Designing a nanobody against a bacterial DUF5615 domain-containing protein

The surface this nanobody covers on its target, a bacterial DUF5615 domain-containing protein, consists of an exposed strand with neighbouring helices and loops, where hydrophobic side chains lie among charged ones. All structures and binding effects described here are computed, and none has been measured.

The target sequence, which may be one domain of the protein, is: MKFLVDENVRKEVIEFLESSGYEVLLVPPGAEDEEIAQIAKETKSIILTHDQHFANILAYPPQEFSGIIRIKIHPPKAEDITAALHNLLNKLSYEEINKRLIVLEKDGFRIR

The starting nanobody is: QVQLQESGGGLVQAGGSLRLSCAASERISSFAAIGWFRQGPGKEREFAAAIDLSYGRTYYADSVKGRFTISRDNDKNTVYLQMNSLKPDDTAVYYCAAPRLFIISAPGRPSAWDYWGQGTQVTVSS

Predicted structure:
Amino acid sequence: MKFLVDENVRKEVIEFLESSGYEVLLVPPGAEDEEIAQIAKETKSIILTHDQHFANILAYPPQEFSGIIRIKIHPPKAEDITAALHNLLNKLSYEEINKRLIVLEKDGFRIR
Amino acid sequence: QVQLQESGGGLVQAGGSLRLSCAASERISSFAAIGWFRQGPGKEREFAAAIDLSYGRTYYADSVKGRFTISRDNDKNTVYLQMNSLKPDDTAVYYCAAPRLFIISAPGRPSAWDYWGQGTQVTVSS
């Protein structure tokens, strides 16, 4: 699995994904949402983001992507995000993430 | 087009130091990362060091870890490779490179880097 992240994703979350054996792709700093979306399609990577704009299914239809994981955890503690990601990735295969919008919460996740 | 230019190569005795510079035609902050590769006589191009330009994380090949330090200076729009405790085996053409997209988990693959400088020769004599 490949994850596409921007600079708003905590360094500790990136380290968790790397230590778990996943490929992590970093966009250029300040990349626009449309540029990030195009990169995700070209690389077939899962978007991992805090930005609720990617949860807008009219702007970013999930079926056009290899998965969108929107982090909705407050406060955004790295340990809570990594625990929630760990749980999600243990329960869902790539095929179950592909073409889906997933909302990541402190105590679980919702597939839209 | 993105242009990268290396400088600072030359001849140095073993145990000595050199600092390489990489200047870019665009602001370095617009890249996800800047890296250094090297190619010794009769060898394939190999990864030496990289710095990501969002978090400032540094990456080193095992062969240079502890001896080489990569850094950046945003004011001068330059990335540096400080090379200390040089050995004859460090003799190579050193290339500055930048990717369109930085693959954090595998910085050592030359094919993942899109823009390359022309190279600068470093020769370490015994």
């Amino acid at each position: 699995m490949k994850f596409l992240v921007d600079e708003n994703v905590r360094k500790e979350v990136i380290e968790f994904l790397e230590s778990s054996g996943y490929e992590v792709l970093l966009v250029p700093p300040g990349a626009e949402d449309e540029e990030i979306a195009q990169i995700a399609k070209e690389t077939k990577s899962i978007i991992l983001t805090h930005d609720q704009h990617f949860a807008n299914i009219l702007a970013y239809p999930p079926q056009e992507f290899s998965g969108i994981i929107r982090i909705k955890i407050h406060p955004p503690k790295a340990e809570d995000i990594t625990a929630a990601l760990h749980n999600l990735l243990n329960k869902l295969s790539y095929e179950e993430i592909n073409k889906r919008l997933i909302v990541l919460e402190k105590d679980g996740f919702r597939i839209r | 087009q993105v242009q990268l230019q290396e400088s600072g190569g030359g001849l140095v005795q073993a145990g000595g130091s050199l600092r390489l510079s990489c200047a870019a035609s665009e602001r370095i902050s617009s890249f996800a990362a800047i890296g250094w590769f090297r190619q010794g006589p009769g060898k394939e191009r190999e990864f030496a060091a990289a710095i990501d330009l969002s978090y400032g994380r540094t990456y080193y090949a095992d062969s240079v870890k502890g001896r080489f330090t990569i850094s950046r200076d945003n004011d001068k729009n330059t990335v540096y490779l400080q090379m200390n405790s040089l050995k004859p085996d460090d003799t190579a053409v050193y290339y500055c490179a930048a990717p369109r997209l930085f693959i954090i988990s595998a910085p050592g693959r030359p094919s993942a880097w899109d823009y390359w400088g022309q190279g600068t020769q470093v020769t370490v004599s015994s």

Numbering is sequential along each chain and follows no antibody scheme. At the start, the binder's CDR3 runs beside target strand residues E23 to V27, while its CDR2 reaches the target loop around E7 and the helix bearing K11, I14 and E18. Every mutation is made in the binder, and each design is built on and compared with the current lead, initially the starting nanobody.

What happens when L53E and Y55R in CDR2 are combined with R109Y in CDR3? Y55 hydrogen-bonds to the backbone of target D6 and V9 and rests against E7, K11, I14 and L26. Binder L53 and R109 only graze target P29 and E23, respectively.

Result: Predicted binding is reduced, and the mutations are dropped. The binder cannot be placed reliably. Replacing the well-connected tyrosine is a plausible cause, but this design does not isolate it.

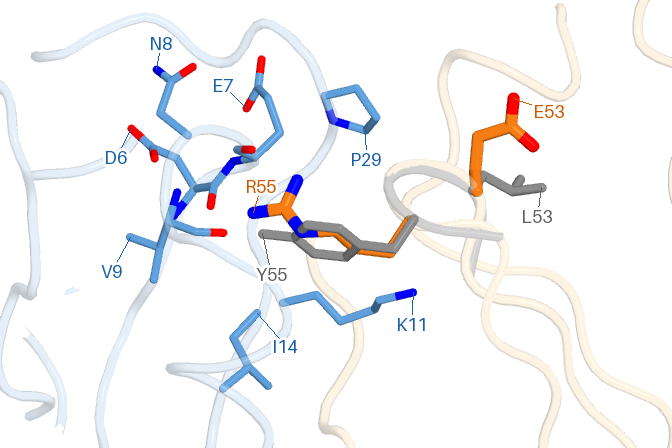
Y55R and L53E, laid onto the earlier pose near target D6, V9, K11 and P29, with old side chains gray, new ones orange and target residues blue. Dashes in these pictures mark polar contacts in a single prediction; the description keeps to bonds found in a majority of the models.

How does I103T fare in CDR3, where the isoleucine lies against target E23 and L25?

Result: The mutation is predicted to be harmful and is not kept. The binding geometry becomes uncertain; threonine's hydroxyl probably makes a poor neighbour for target L25.

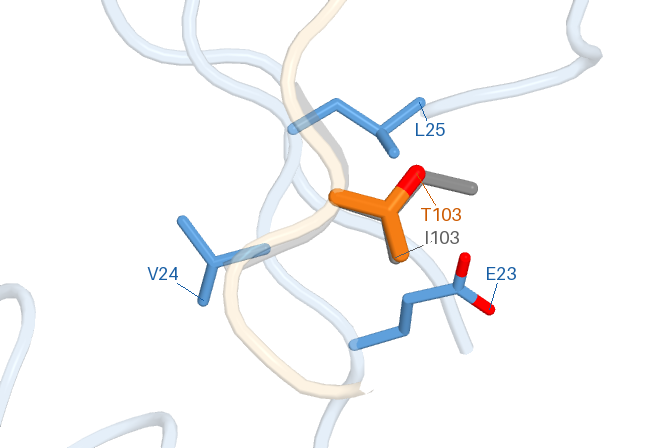
I103T beside target E23, V24 and L25.

Binder R57, in CDR2, forms a salt bridge with target E18. What does R57M do?

Result: Computed binding goes up sharply, and this design becomes the current lead. M57 rests against target K11, binder A32 gains contacts with target V27 and P28, and binder Y55 settles against target V9. A neutral, flexible side chain may suit the lysine's hydrocarbon stem while avoiding repulsion from its charge.

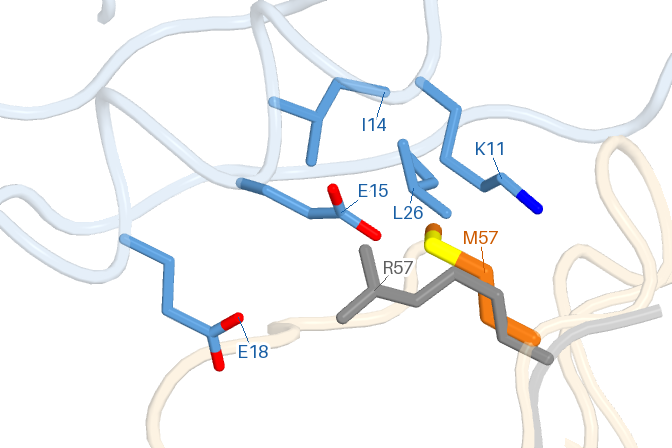
R57M near target K11, I14 and E18.

What follows from L53I, at a CDR2 leucine that now contacts target P29?

Result: Predicted binding is improved, so I53 joins M57 in the current lead. It touches the same proline, leaving the gain unexplained by contacts, though its branching could fit or steady the loop better.

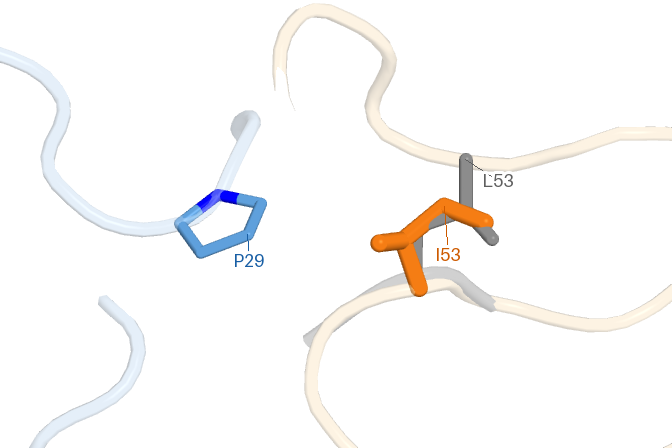
L53I next to target P29.

Binder D52, also in CDR2, sits against target L26. What is the effect of D52F?

Result: Computed binding falls steeply, and D52 stays. No dependable model of the complex emerges. Although the target leucine is hydrophobic, there may be too little room beside it for a ring.

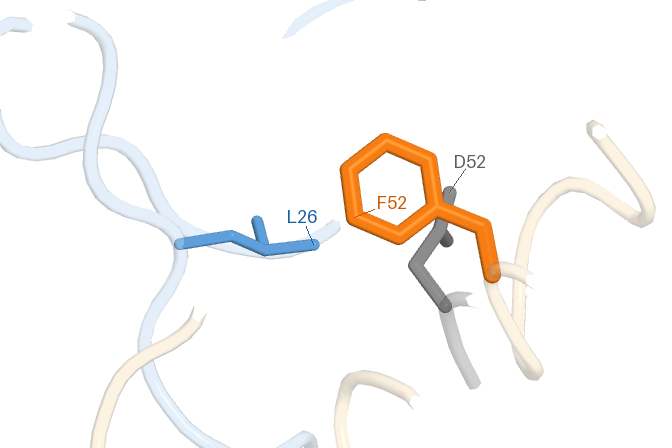
D52F next to target L26.

In CDR1, A32 touches target V27 and P28. How does A32D affect the design?

Result: It is predicted to be very harmful and is discarded. The new contacts cannot be trusted, but a larger, charged side chain would probably lose water against this nonpolar patch without gaining a partner.

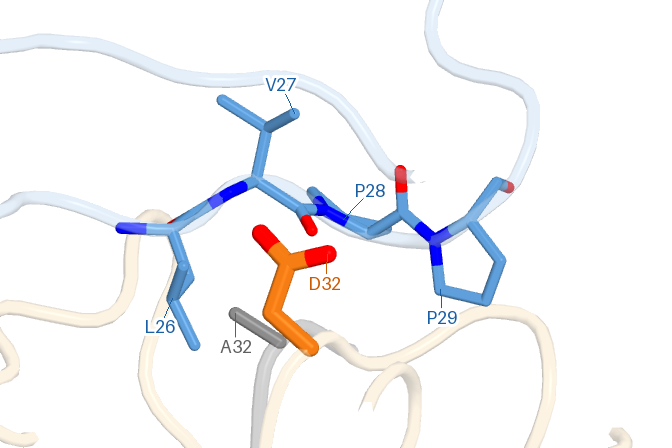
A32D, overlaid on the earlier pose near target V27 and P28.

What about A32F, which offers the same two target residues an aromatic ring in place of a methyl group?

Result: Predicted binding is greatly reduced, with no well-defined complex, and A32 remains. Since charged and hydrophobic replacements both lose, size is the likely constraint.

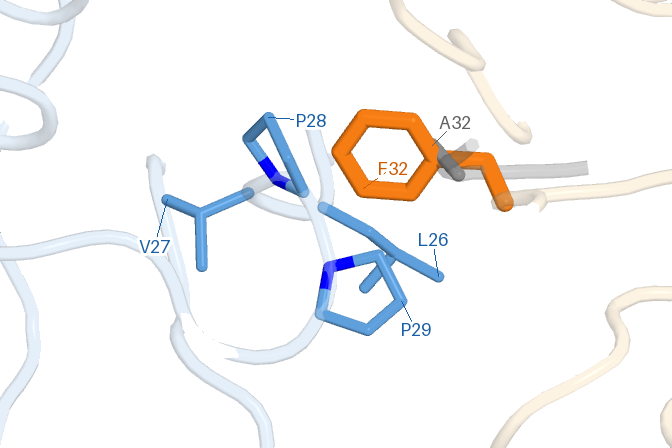
A32F beside target V27 and P28.

Binder F102, in CDR3, leans on target L26 and shares a backbone hydrogen bond with it. What does F102V change?

Result: Computed binding goes down a long way, so F102 is retained. The binder's placement is unresolved. Valine has the same backbone bonding groups, which suggests that the ring itself matters.

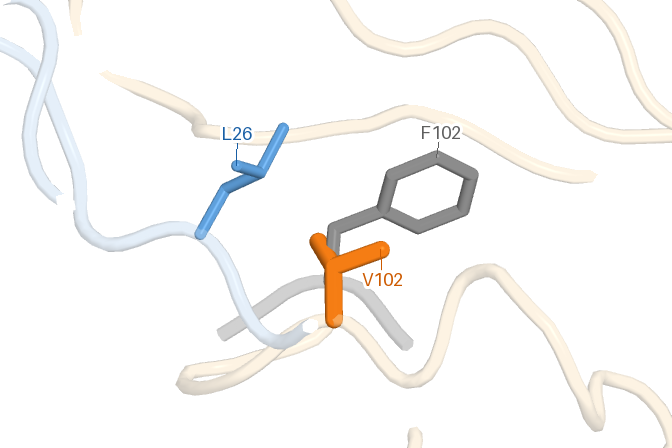
F102V beside target L26.

How does the design respond to R100P, at a CDR3 arginine that only brushes target L26, V27 and P28?

Result: The mutation is predicted to be strongly harmful and is set aside. No reliable pose is found, and the old contacts explain little. Proline restricts the backbone and may distort the loop leading to the target strand.

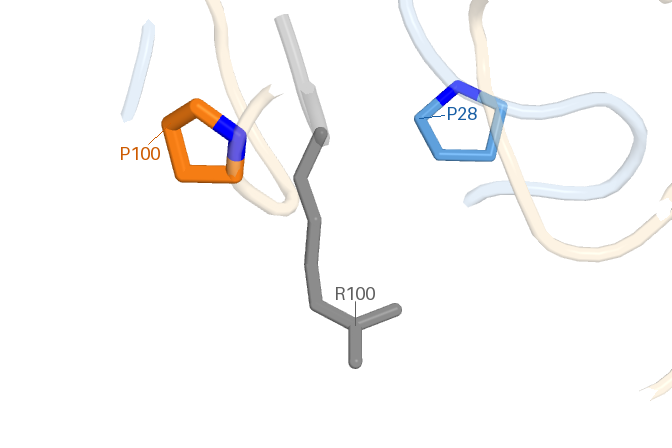
R100P, superimposed on the earlier pose near target P28.

What does Y55F do? It removes the hydroxyl from the CDR2 tyrosine that hydrogen-bonds to target D6 and V9 and contacts E7, K11, I14 and L26.

Result: Predicted binding is reduced, and the tyrosine stays. F55 keeps the packing but loses the hydrogen bonds, so the hydroxyl appears to earn its place by satisfying the target backbone.

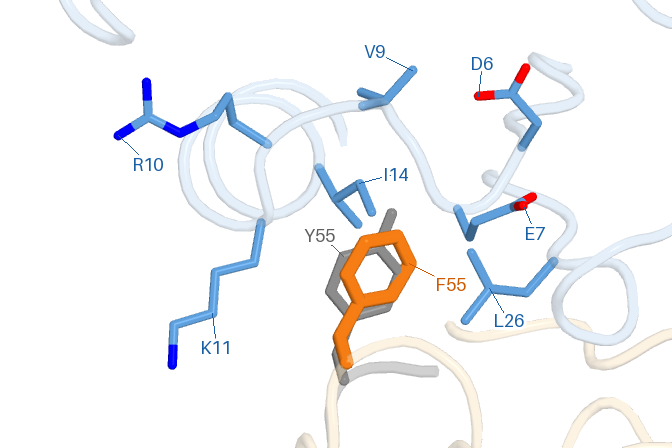
Y55F among target D6, E7, V9, K11, I14 and L26.

Binder L101, in CDR3, lies across target L25 and I39. How does L101Y compare?

Result: It is predicted to be helpful and enters the current lead. Y101 keeps both partners and reaches target T43, while binder R100 gains a salt bridge with target E42. The longer side chain seems to span strand and helix more fully.

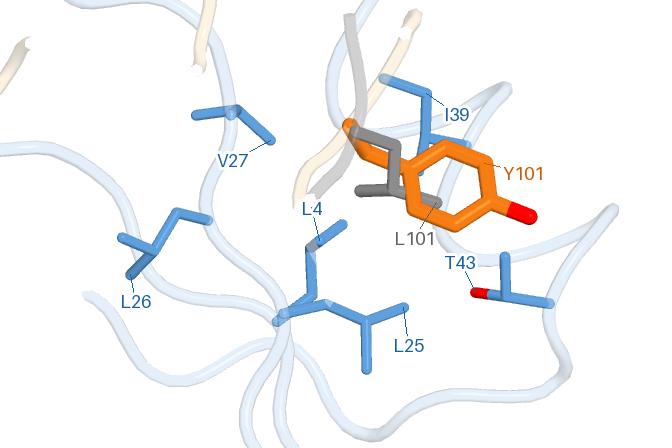
L101Y near target L25, I39 and T43.

With binder R100 now paired with target E42, what comes of R100D?

Result: Computed binding goes down, and R100 is kept. D100 loses the salt bridge and only skims target P28 and I39. Its negative charge probably also sits poorly near the glutamate.

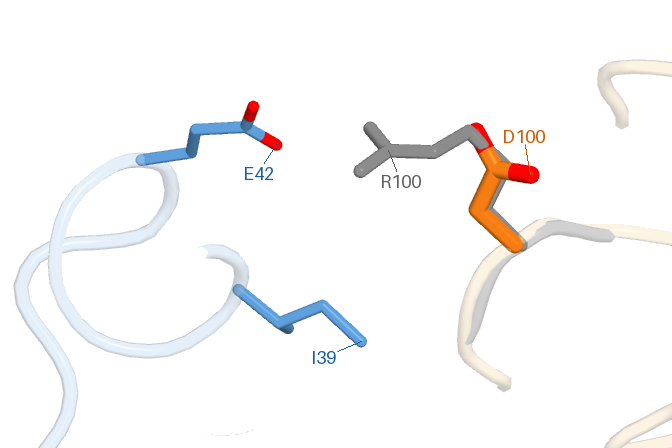
R100D near target I39 and E42.

What happens when R100D comes with D52W in CDR2 and S105E in CDR3? In the current lead, R100 pairs with target E42, D52 contacts target L26, and S105 lightly touches target E18 and E23.

Result: Predicted binding is greatly reduced, and none of the mutations carries forward. The complex is too uncertain to assign blame. Bulk at position 52 and new acids near target glutamates could each contribute.

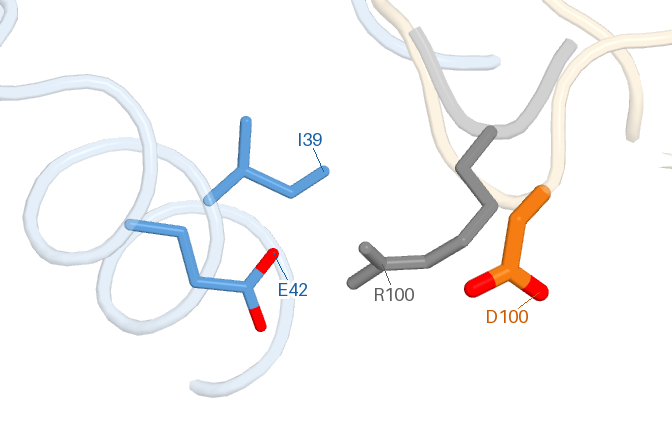
R100D, placed on the earlier pose near target I39 and E42.

How does Y55V fare? The tyrosine currently bonds to the backbone of target D6 and V9 and nestles against K11, I14 and L26.

Result: Computed binding drops markedly, and the current lead stands. V55 contacts only target K11. Valine is apparently too short to replace either ring or hydroxyl, consistent with a larger loss than for Y55F.

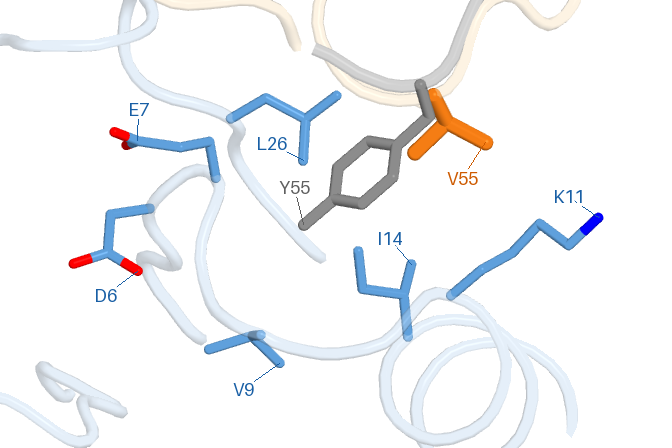
Y55V among target D6, V9, K11, I14 and L26.

What is the joint effect of I103V, A106K and P110V in CDR3? I103 now rests on target E23, while binder A106 and P110 have no consistent contact with the target.

Result: Predicted binding is improved, and all three pass into the current lead. V103 touches target E23 and L25, K106 forms a salt bridge with target E23, and V110 still has no steady partner. The added charge pair is a plausible contributor, but no single mutation can be credited.

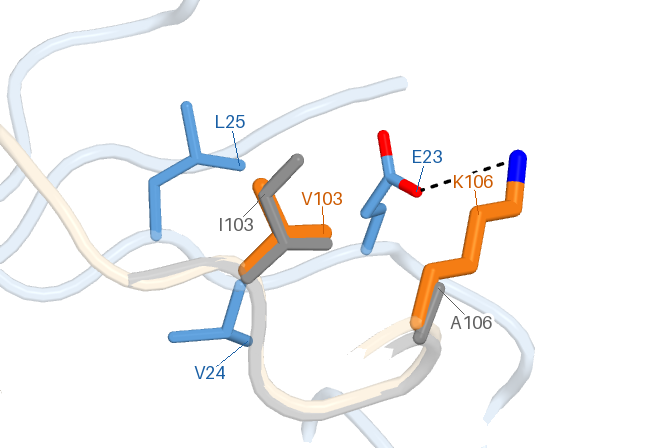
I103V and A106K beside target E23, V24 and L25.

Binder S29, in CDR1, makes glancing contact with target P29. What does S29G do?

Result: It is predicted to be harmless, with about the same computed binding, and the current lead keeps S29. Glycine makes equally faint contact, suggesting that this side chain contributes little.

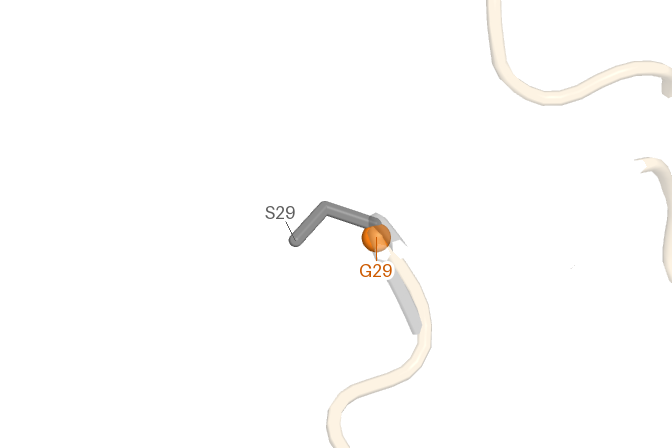
S29G, with no target residue near enough to draw.

What follows from F102L, at the CDR3 phenylalanine that both contacts target L26 and pairs with its backbone?

Result: Computed binding goes down, and the mutation is dropped. L102 preserves both interactions, so the contacts do not explain the loss. Leucine may replace more of the ring's surface than valine does while still falling short.

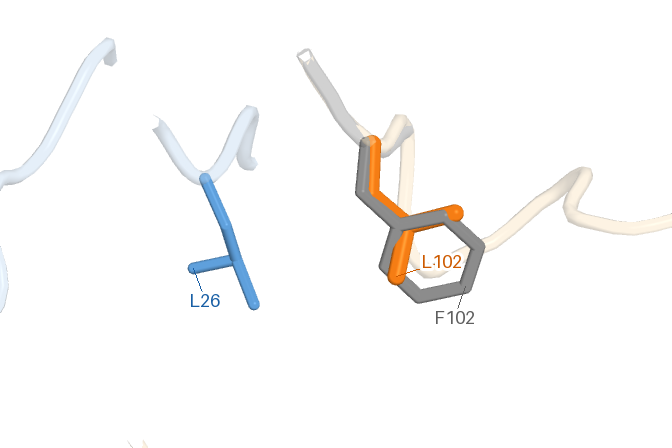
F102L next to target L26.

What does Y55R do on its own, replacing the tyrosine that bonds to target D6 and V9 and lies against K11, I14 and L26?

Result: It is predicted to be very harmful, and Y55 remains. R55 keeps the hydrogen bonds and touches target E7, K11 and I14, but loses L26. Binder A32 also loses target V27 and P28, and binder I53 loses target P29. Hydrogen bonds alone seem insufficient; the ring may help seat the neighbouring loops.

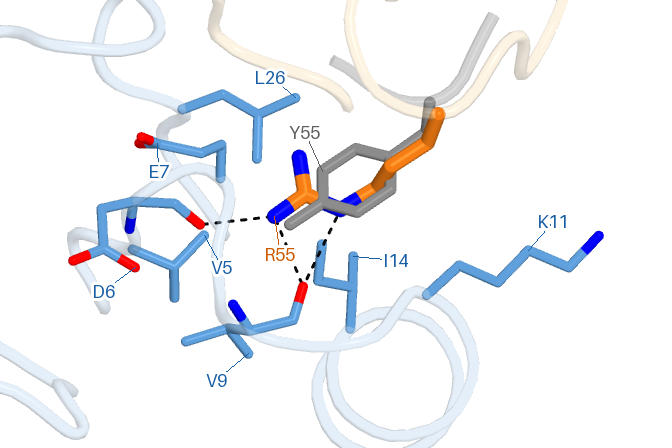
Y55R among target D6, E7, V9, K11, I14 and L26.

The best design overall carries L53I, R57M, L101Y, I103V, A106K and P110V. Its predicted binding is far better than that of the start, and its interface is modelled with confidence.

Its sequence is: QVQLQESGGGLVQAGGSLRLSCAASERISSFAAIGWFRQGPGKEREFAAAIDISYGMTYYADSVKGRFTISRDNDKNTVYLQMNSLKPDDTAVYYCAAPRYFVISKPGRVSAWDYWGQGTQVTVSS

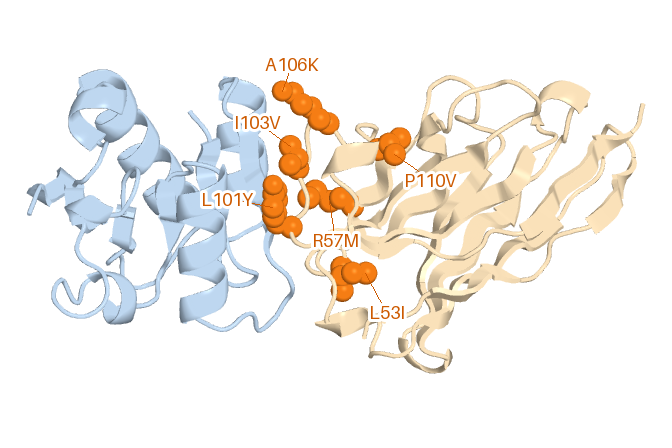
The whole final complex, with the target pale blue, the binder pale orange and side chains that differ from the start as orange spheres.

Against this target, the predictions favor a CDR3 that pairs with the exposed strand, through backbone hydrogen bonds from binder F102 and I104 to target L26 and V24. Position 102 prefers phenylalanine to smaller aliphatic residues, position 103 suits a nonpolar side chain, and tyrosine at 101 extends coverage to target T43. Binder R100 and K106 supply positive charges for target E42 and E23, although K106 is tested only in combination.

In CDR2, the predictions favor tyrosine at 55, which combines aromatic packing with hydrogen bonds to the target backbone. They also favor neutral methionine at 57 beside target K11, and isoleucine at 53 against target P29. In CDR1, position 32 does best as a small alanine facing target V27 and P28. The changes they disfavor are bulk at binder positions 32 or 52, acids at 32 or 100, proline at 100, threonine at 103, and loss of either the ring or the hydroxyl of Y55.